# Reading an Acid-Rich Binding Site One Mutation at a Time

An arginine sits in a loop of this target with acidic residues close by, so a binder here has to satisfy both signs of charge within a small area. The target is a phage tail assembly protein from Neisseriaceae, and the sequence shown may be one domain of it. The binder is a 92-residue minibinder. The structures described here, and the verdicts on binding, were computed rather than measured.

Target sequence: MAQNEAQKLQENLGVNKVIELFCPVVLADGTRLESVTMRRAKVGDLRAVSHFEGEAAQEIAMLARLCRLVPEDLEDLDLCDYRQLQEFFRTCTEPPVAAGR

Starting binder sequence: SEAEEKAERKFQIILRLTKNSKKARYILRRIAVFEDESEEELLKRLEKILEIAKKKGDKKVVKFIEVLISFLEIMGKEKLIAAIKEILELAQ

## The starting interface

The target's arginine is Arg68. Around it lie the acidic Asp29, Glu72 and Asp73, the nonpolar Ala28, Leu69 and Val70, and a strand edge with Gly30 and Thr31.

The binder met this surface mainly with two helices. On helix 2, Tyr26 lay against Ala28, Asp29, Val70, Glu72 and Asp73, with a hydrogen bond to Asp73. Arg29 formed a salt bridge with Glu72, Arg30 rested on Val70, and Val33 and Phe34 covered Arg68. In the following loop, Glu37 paired with Arg68. On helix 3, Lys48 touched Thr31, Ile49 touched Asp29, and Ile52 covered Gly30 and Thr31.

## Y26R

The Y26R mutant was strongly disfavored by the calculation, so the starting design remained the running best. Tyr26 had combined broad contact with a hydrogen bond to Asp73. No reliable placement was predicted for Arg26. Positive charge might seem welcome beside these acids, but it probably did not replace the aromatic ring.

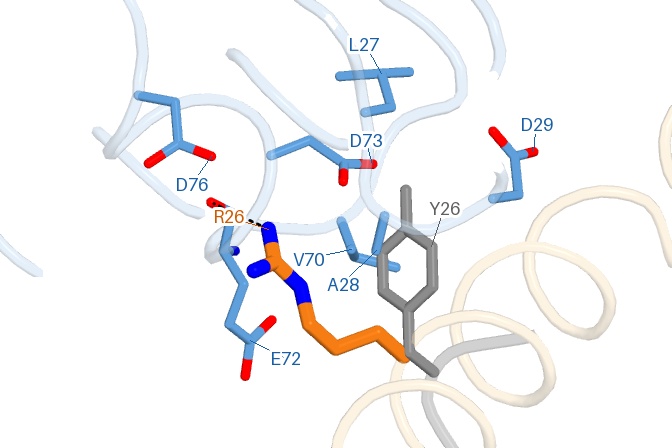
Y26R, with the old side chain in gray, the new one in orange and target residues, including Asp29, Val70 and Asp73, in blue. Only one of the repeated predictions is pictured each time, with dashes for its possible hydrogen bonds; a bond that most other predictions lack is treated as absent in the text.

## R30Q

R30Q brought a large predicted loss and was not carried forward. Arg30 had rested on the target's Val70; Gln30 could not be placed with confidence. Glutamine is polar but uncharged, so the likely cost was the loss of positive charge near the target's acids.

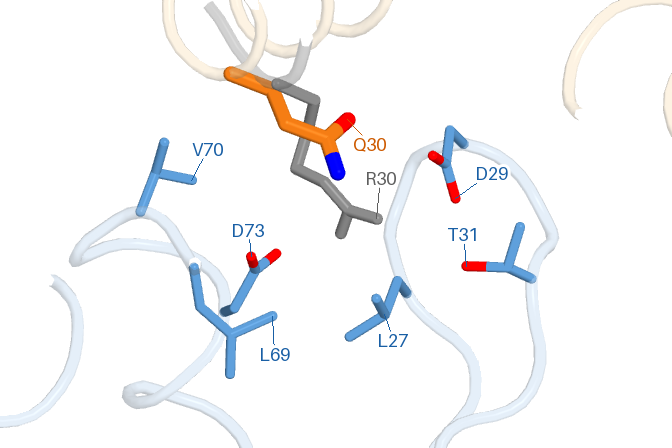
R30Q, shown with target residues Asp29, Leu69, Val70 and Asp73.

## Y26R/R30Y

This double mutant, which put arginine at 26 and tyrosine at 30, was also predicted to be far worse than the running best, still the starting design. Neither new side chain had a dependable position. Y26R alone had already scored as a large loss, and a tyrosine four residues along did not rescue it, perhaps because the ring was no longer where Tyr26 had held it.

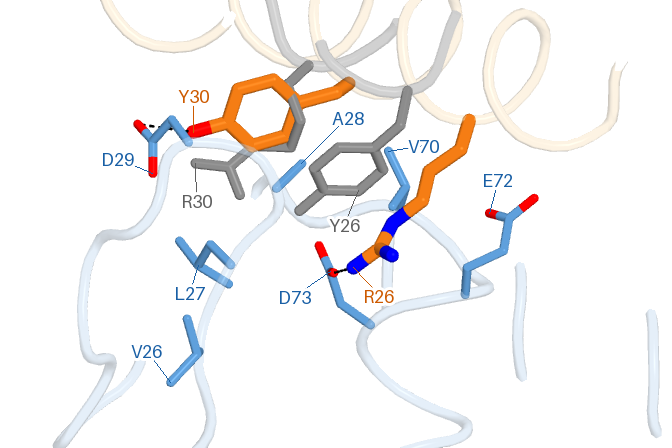
Y26R/R30Y, shown with target residues Asp29, Val70, Glu72 and Asp73.

## R30L

R30L was predicted to be very harmful, and the running best stood. Leucine might have been expected to suit Val70, the residue Arg30 touched, yet the model found no trustworthy pose for it. As with glutamine and tyrosine, the positive charge was gone, which is the simplest shared explanation.

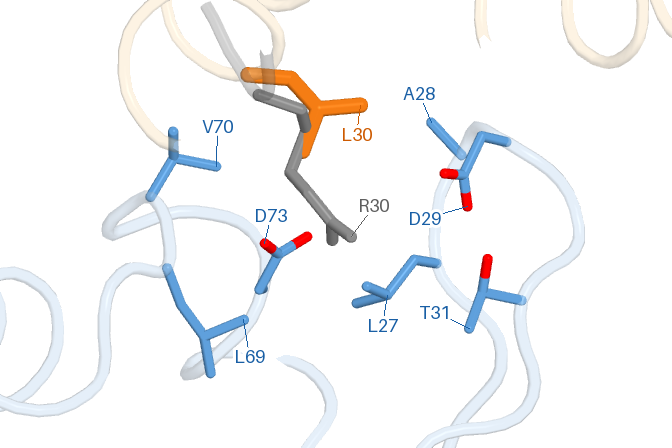
R30L, shown with target residues Asp29, Leu69, Val70 and Asp73.

## V33A

V33A gave a predicted gain and became the running best. Val33 had lain against the target's Arg68, while Ala33 made no lasting contact with the target. Elsewhere, the binder's Lys23 and Ile27 now reached Asp29, and Phe34 reached Arg65. The smaller side chain may have let the helix settle differently.

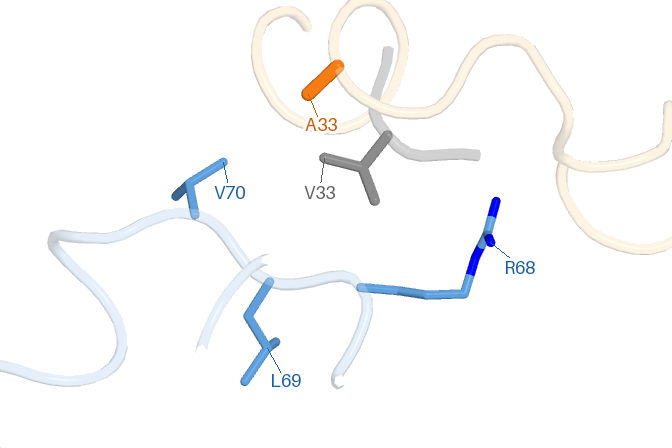
V33A, shown with target residues Arg68, Leu69 and Val70.

## R30L, in the new background

Repeated on the V33A design, R30L was again strongly disfavored, and that design was kept. Here Arg30 had more to lose: it formed a salt bridge with Asp29 and its side chain hydrogen-bonded to the backbone of Arg68. Leucine can do neither, and its predicted position was unreliable.

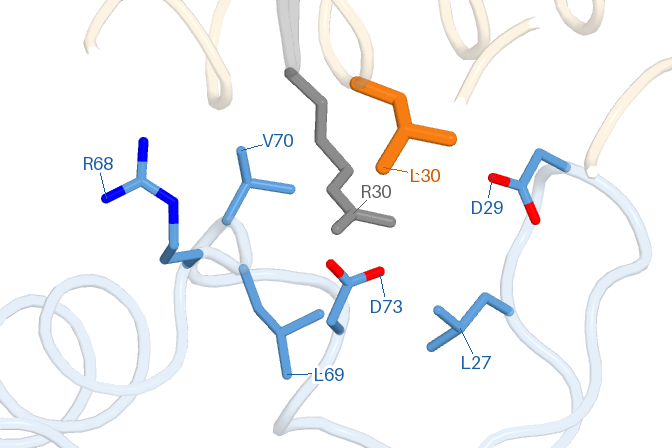
R30L laid onto the earlier design's pose, shown with target residues Asp29, Arg68, Leu69 and Val70.

## R30W

R30W carried a large predicted loss, leaving the running best unchanged. Tryptophan offers a wide aromatic surface but no positive charge to pair with Asp29. The model could not place it confidently, so size appears to be no substitute for charge at this position.

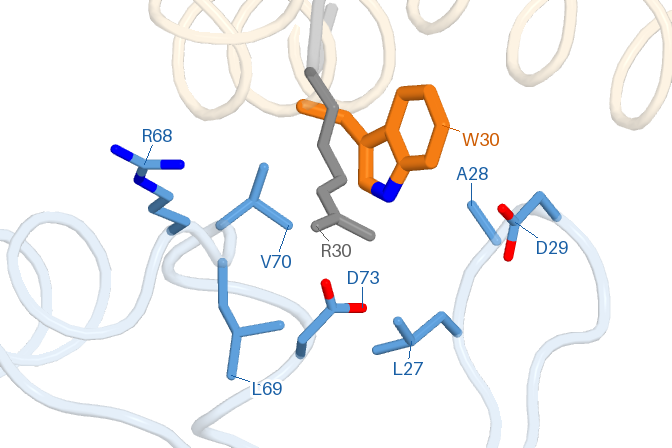
R30W, shown with target residues Asp29, Arg68, Leu69 and Val70.

## Y26M

Y26M was predicted to be far worse, and the V33A design stayed in place. Tyr26 was touching Ala28, Asp29, Val70 and Asp73, and hydrogen-bonding to Asp73. Methionine is nonpolar and flexible, with neither ring nor hydroxyl; losing both probably explains why no firm pose emerged.

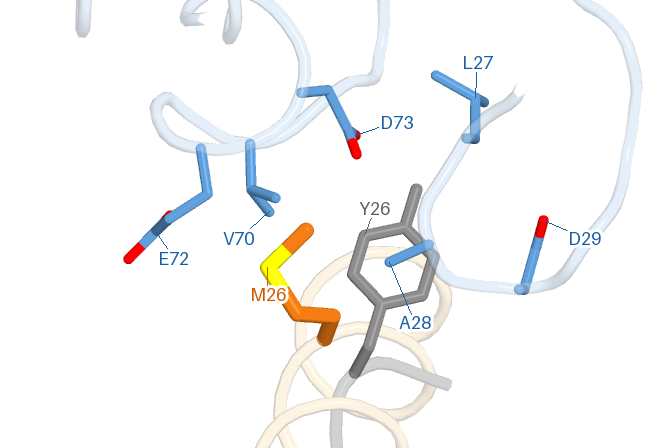
Y26M, shown with target residues Ala28, Asp29, Val70 and Asp73.

## K48D

The calculation heavily disfavored K48D, and it was dropped. Lys48 had touched the target's Thr31, a contact that the shorter, oppositely charged Asp48 did not keep. Contacts also shifted on helix 2: Arg29 gained Val70, Arg30 gained Leu69 and Ala33 gained Arg68, while Lys23 lost Asp29 and Phe34 lost Arg65 and Leu69. The lost lysine contact is a plausible cause, though perhaps not the whole of it.

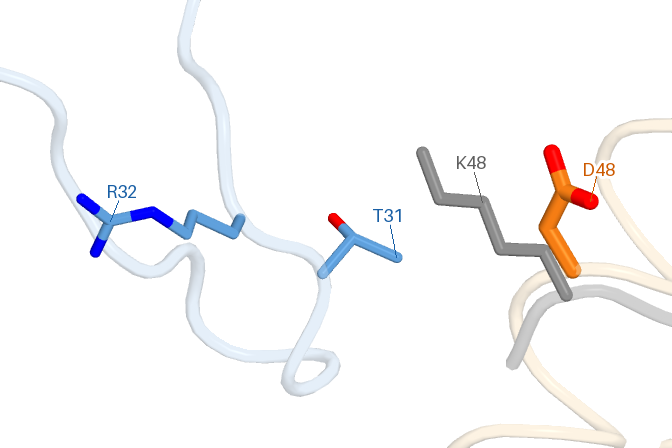
K48D, shown with target residues Thr31 and Arg32.

## A33L

A33L was predicted to be harmful, though less drastically than K48D, and alanine was retained. Leu33 did gain contact with Arg68 and Leu69, and Glu37 formed a salt bridge with Arg68. More contact did not mean a better prediction; the larger side chain may simply have been too bulky here.

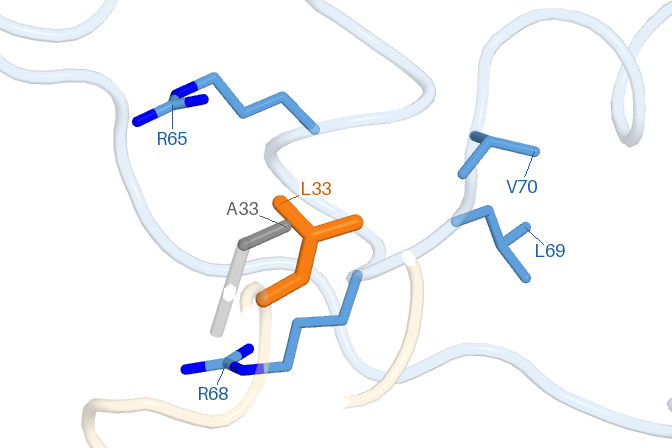
A33L, with the old binder laid onto the new pose, shown with target residues Arg65, Arg68, Leu69 and Val70.

## R29E

R29E produced a predicted loss, and the running best held. Arg29 had formed a salt bridge with the target's Glu72. Glu29 kept only a faint touch on Val70. Putting one acid near another, where opposite charges had paired, is the likely fault.

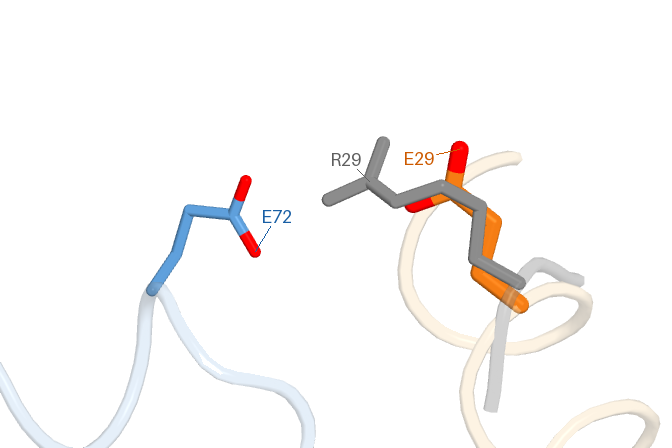
R29E, shown with target residue Glu72.

## I27K/K48V

This double mutant was predicted to be far worse and was set aside. Ile27 had touched Asp29 and Lys48 had touched Thr31; neither replacement received a confident placement. Because the mutations came together, the loss cannot be assigned to either one.

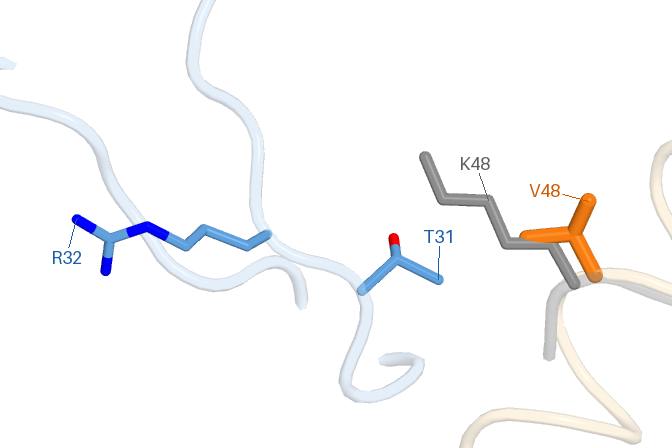
K48V from the I27K/K48V mutant, laid onto the earlier design's pose, shown with target residues Thr31 and Arg32.

## I27K/R29E

I27K/R29E was also a large predicted loss, so the V33A design continued. The contacts at stake were Ile27 with Asp29 and Arg29 with Glu72, and the new side chains had no reliable pose. R29E alone had cost less against the same design, which suggests that I27K added harm, at least beside Glu29.

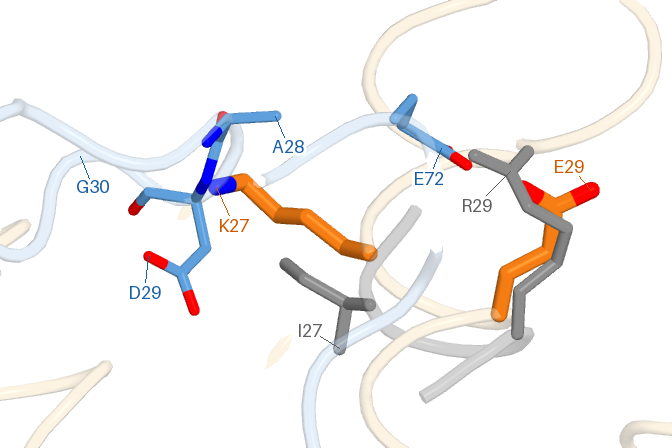
I27K/R29E laid onto the earlier design's pose, shown with target residues Ala28, Asp29, Gly30 and Glu72.

## E37L/R45Y

E37L/R45Y brought a large predicted gain and became the running best. Glu37 had only grazed Arg68, whereas Leu37 lay firmly against it. Arg45 had no lasting target contact; Tyr45 both touched and hydrogen-bonded to Asp29. Arg29 also gained Val70, Arg30 gained Leu69 and Ala33 gained Arg68, while contacts from Lys23 and Ile27 to Asp29 and from Phe34 to Arg65 disappeared. Both mutations added plausible contacts, but their shares of the gain are unknown.

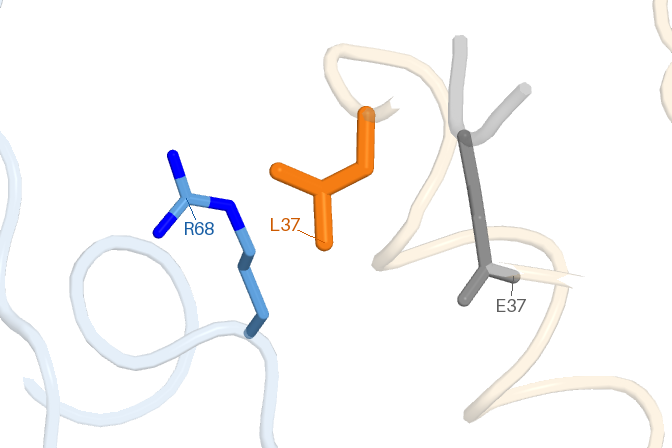
E37L from the E37L/R45Y mutant, shown with target residue Arg68.

## R30E

R30E was very unfavorable in the calculation, and the E37L/R45Y design was kept. Arg30 was pairing with Asp29, hydrogen-bonding to the backbone of Arg68 and touching Leu69. Glutamate reverses the charge and would be expected to repel Asp29; no confident pose was found.

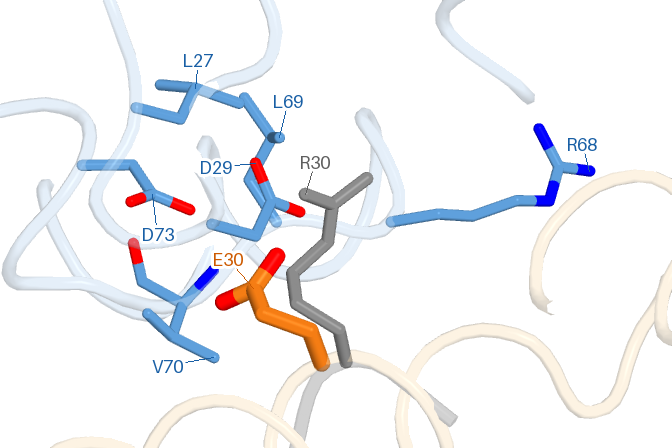
R30E laid onto the earlier design's pose, shown with target residues Asp29, Arg68, Leu69 and Val70.

## F34M/L37A

F34M/L37A was predicted to be harmless, roughly level with the running best, and was not carried forward. Both new side chains still touched Arg68. The backbone of Asp36 gained a hydrogen bond to Arg68 and Glu41 a salt bridge with it, while Ile52 lost Gly30. These changes may have offset one another.

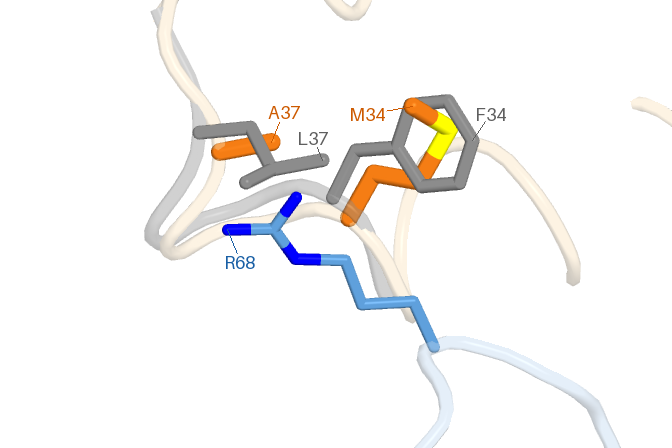
F34M/L37A, shown with target residue Arg68.

## F34M

On its own, F34M was predicted to be helpful, and it became the running best. Phe34 had lain against Arg68, while Met34 only brushed it, so the contacts do not explain the gain. Set beside the previous mutant, the result suggests that Leu37 is worth more than Ala37 when methionine is at 34.

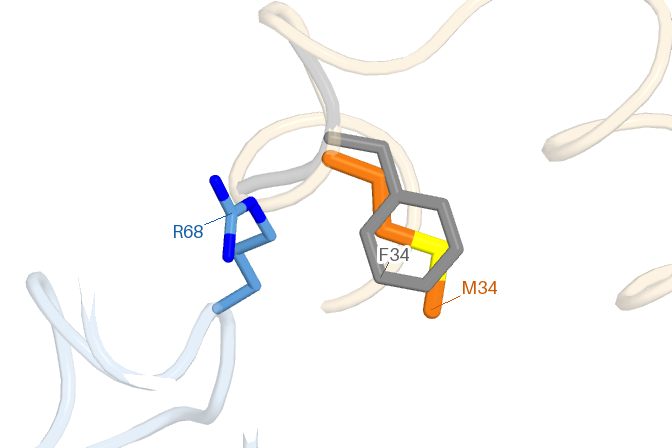
F34M, shown with target residue Arg68.

## A33I/E40Q

A33I/E40Q gave a predicted loss, and the F34M design remained the best. Ile33 touched Leu69 as well as Arg68, yet the extra contact brought no benefit. Residue 40 had no lasting target contact before or after. Bulk at 33 is a reasonable suspect, given A33L, but E40Q was not tested separately.

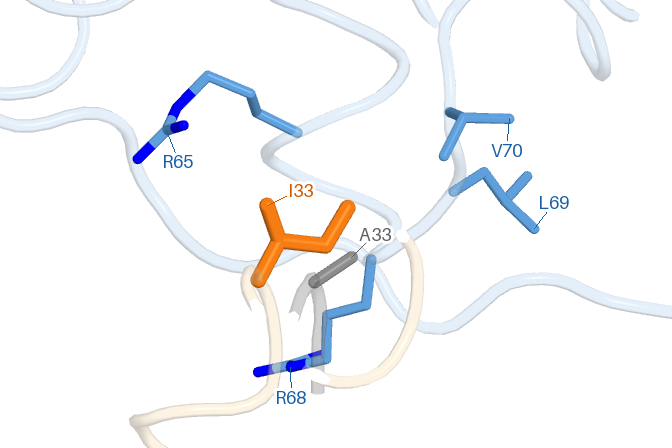
A33I from the A33I/E40Q mutant, shown with target residues Arg65, Arg68, Leu69 and Val70.

## The final design

The overall best was the F34M mutant, which carries V33A, F34M, E37L and R45Y together. It was predicted to be far better than the starting design, with a confidently modelled interface.

Final binder sequence: SEAEEKAERKFQIILRLTKNSKKARYILRRIAAMEDLSEEELLKYLEKILEIAKKKGDKKVVKFIEVLISFLEIMGKEKLIAAIKEILELAQ

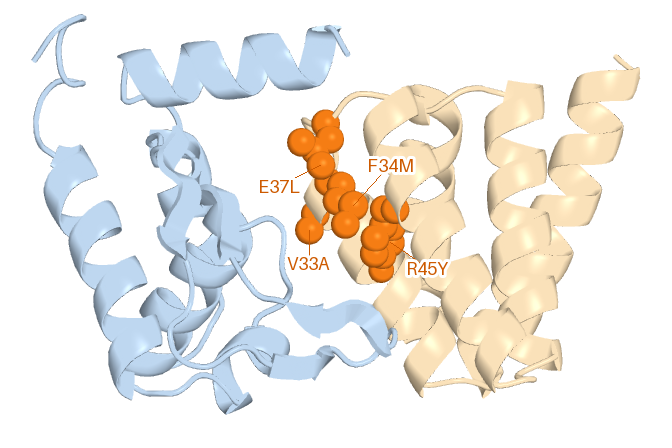
The whole final complex, with the target in pale blue, the binder in pale orange and the side chains that differ from the start as orange spheres.

## What this target wants from a binder

The predictions favor a binder that answers the target's acids with well-placed partners. Position 30 should be arginine: glutamine, leucine, tryptophan and glutamate each carried a large predicted loss, and tyrosine fared no better alongside Y26R. Arginine at 29 suits Glu72, and glutamate there should be avoided. Position 26 favors tyrosine, whose ring and hydroxyl serve the patch around Asp73; neither arginine nor methionine replaced it.

Near Arg68, position 33 should stay small. Alanine was favored over valine and leucine, and probably over isoleucine. Leucine at 37 and tyrosine at 45 are favored as a pair, with their separate shares unresolved. Methionine at 34 was favored over phenylalanine, for reasons the contacts do not show.

On helix 3, lysine at 48 was favored over aspartate, while valine was tried only alongside I27K. Isoleucine at 27 also looks worth keeping, though lysine there was never tested alone. Ile49 and Ile52 hold contacts near the strand edge, but neither was varied. The broader lesson is that matched charge and fit counted for more in these predictions than the sheer number of contacts.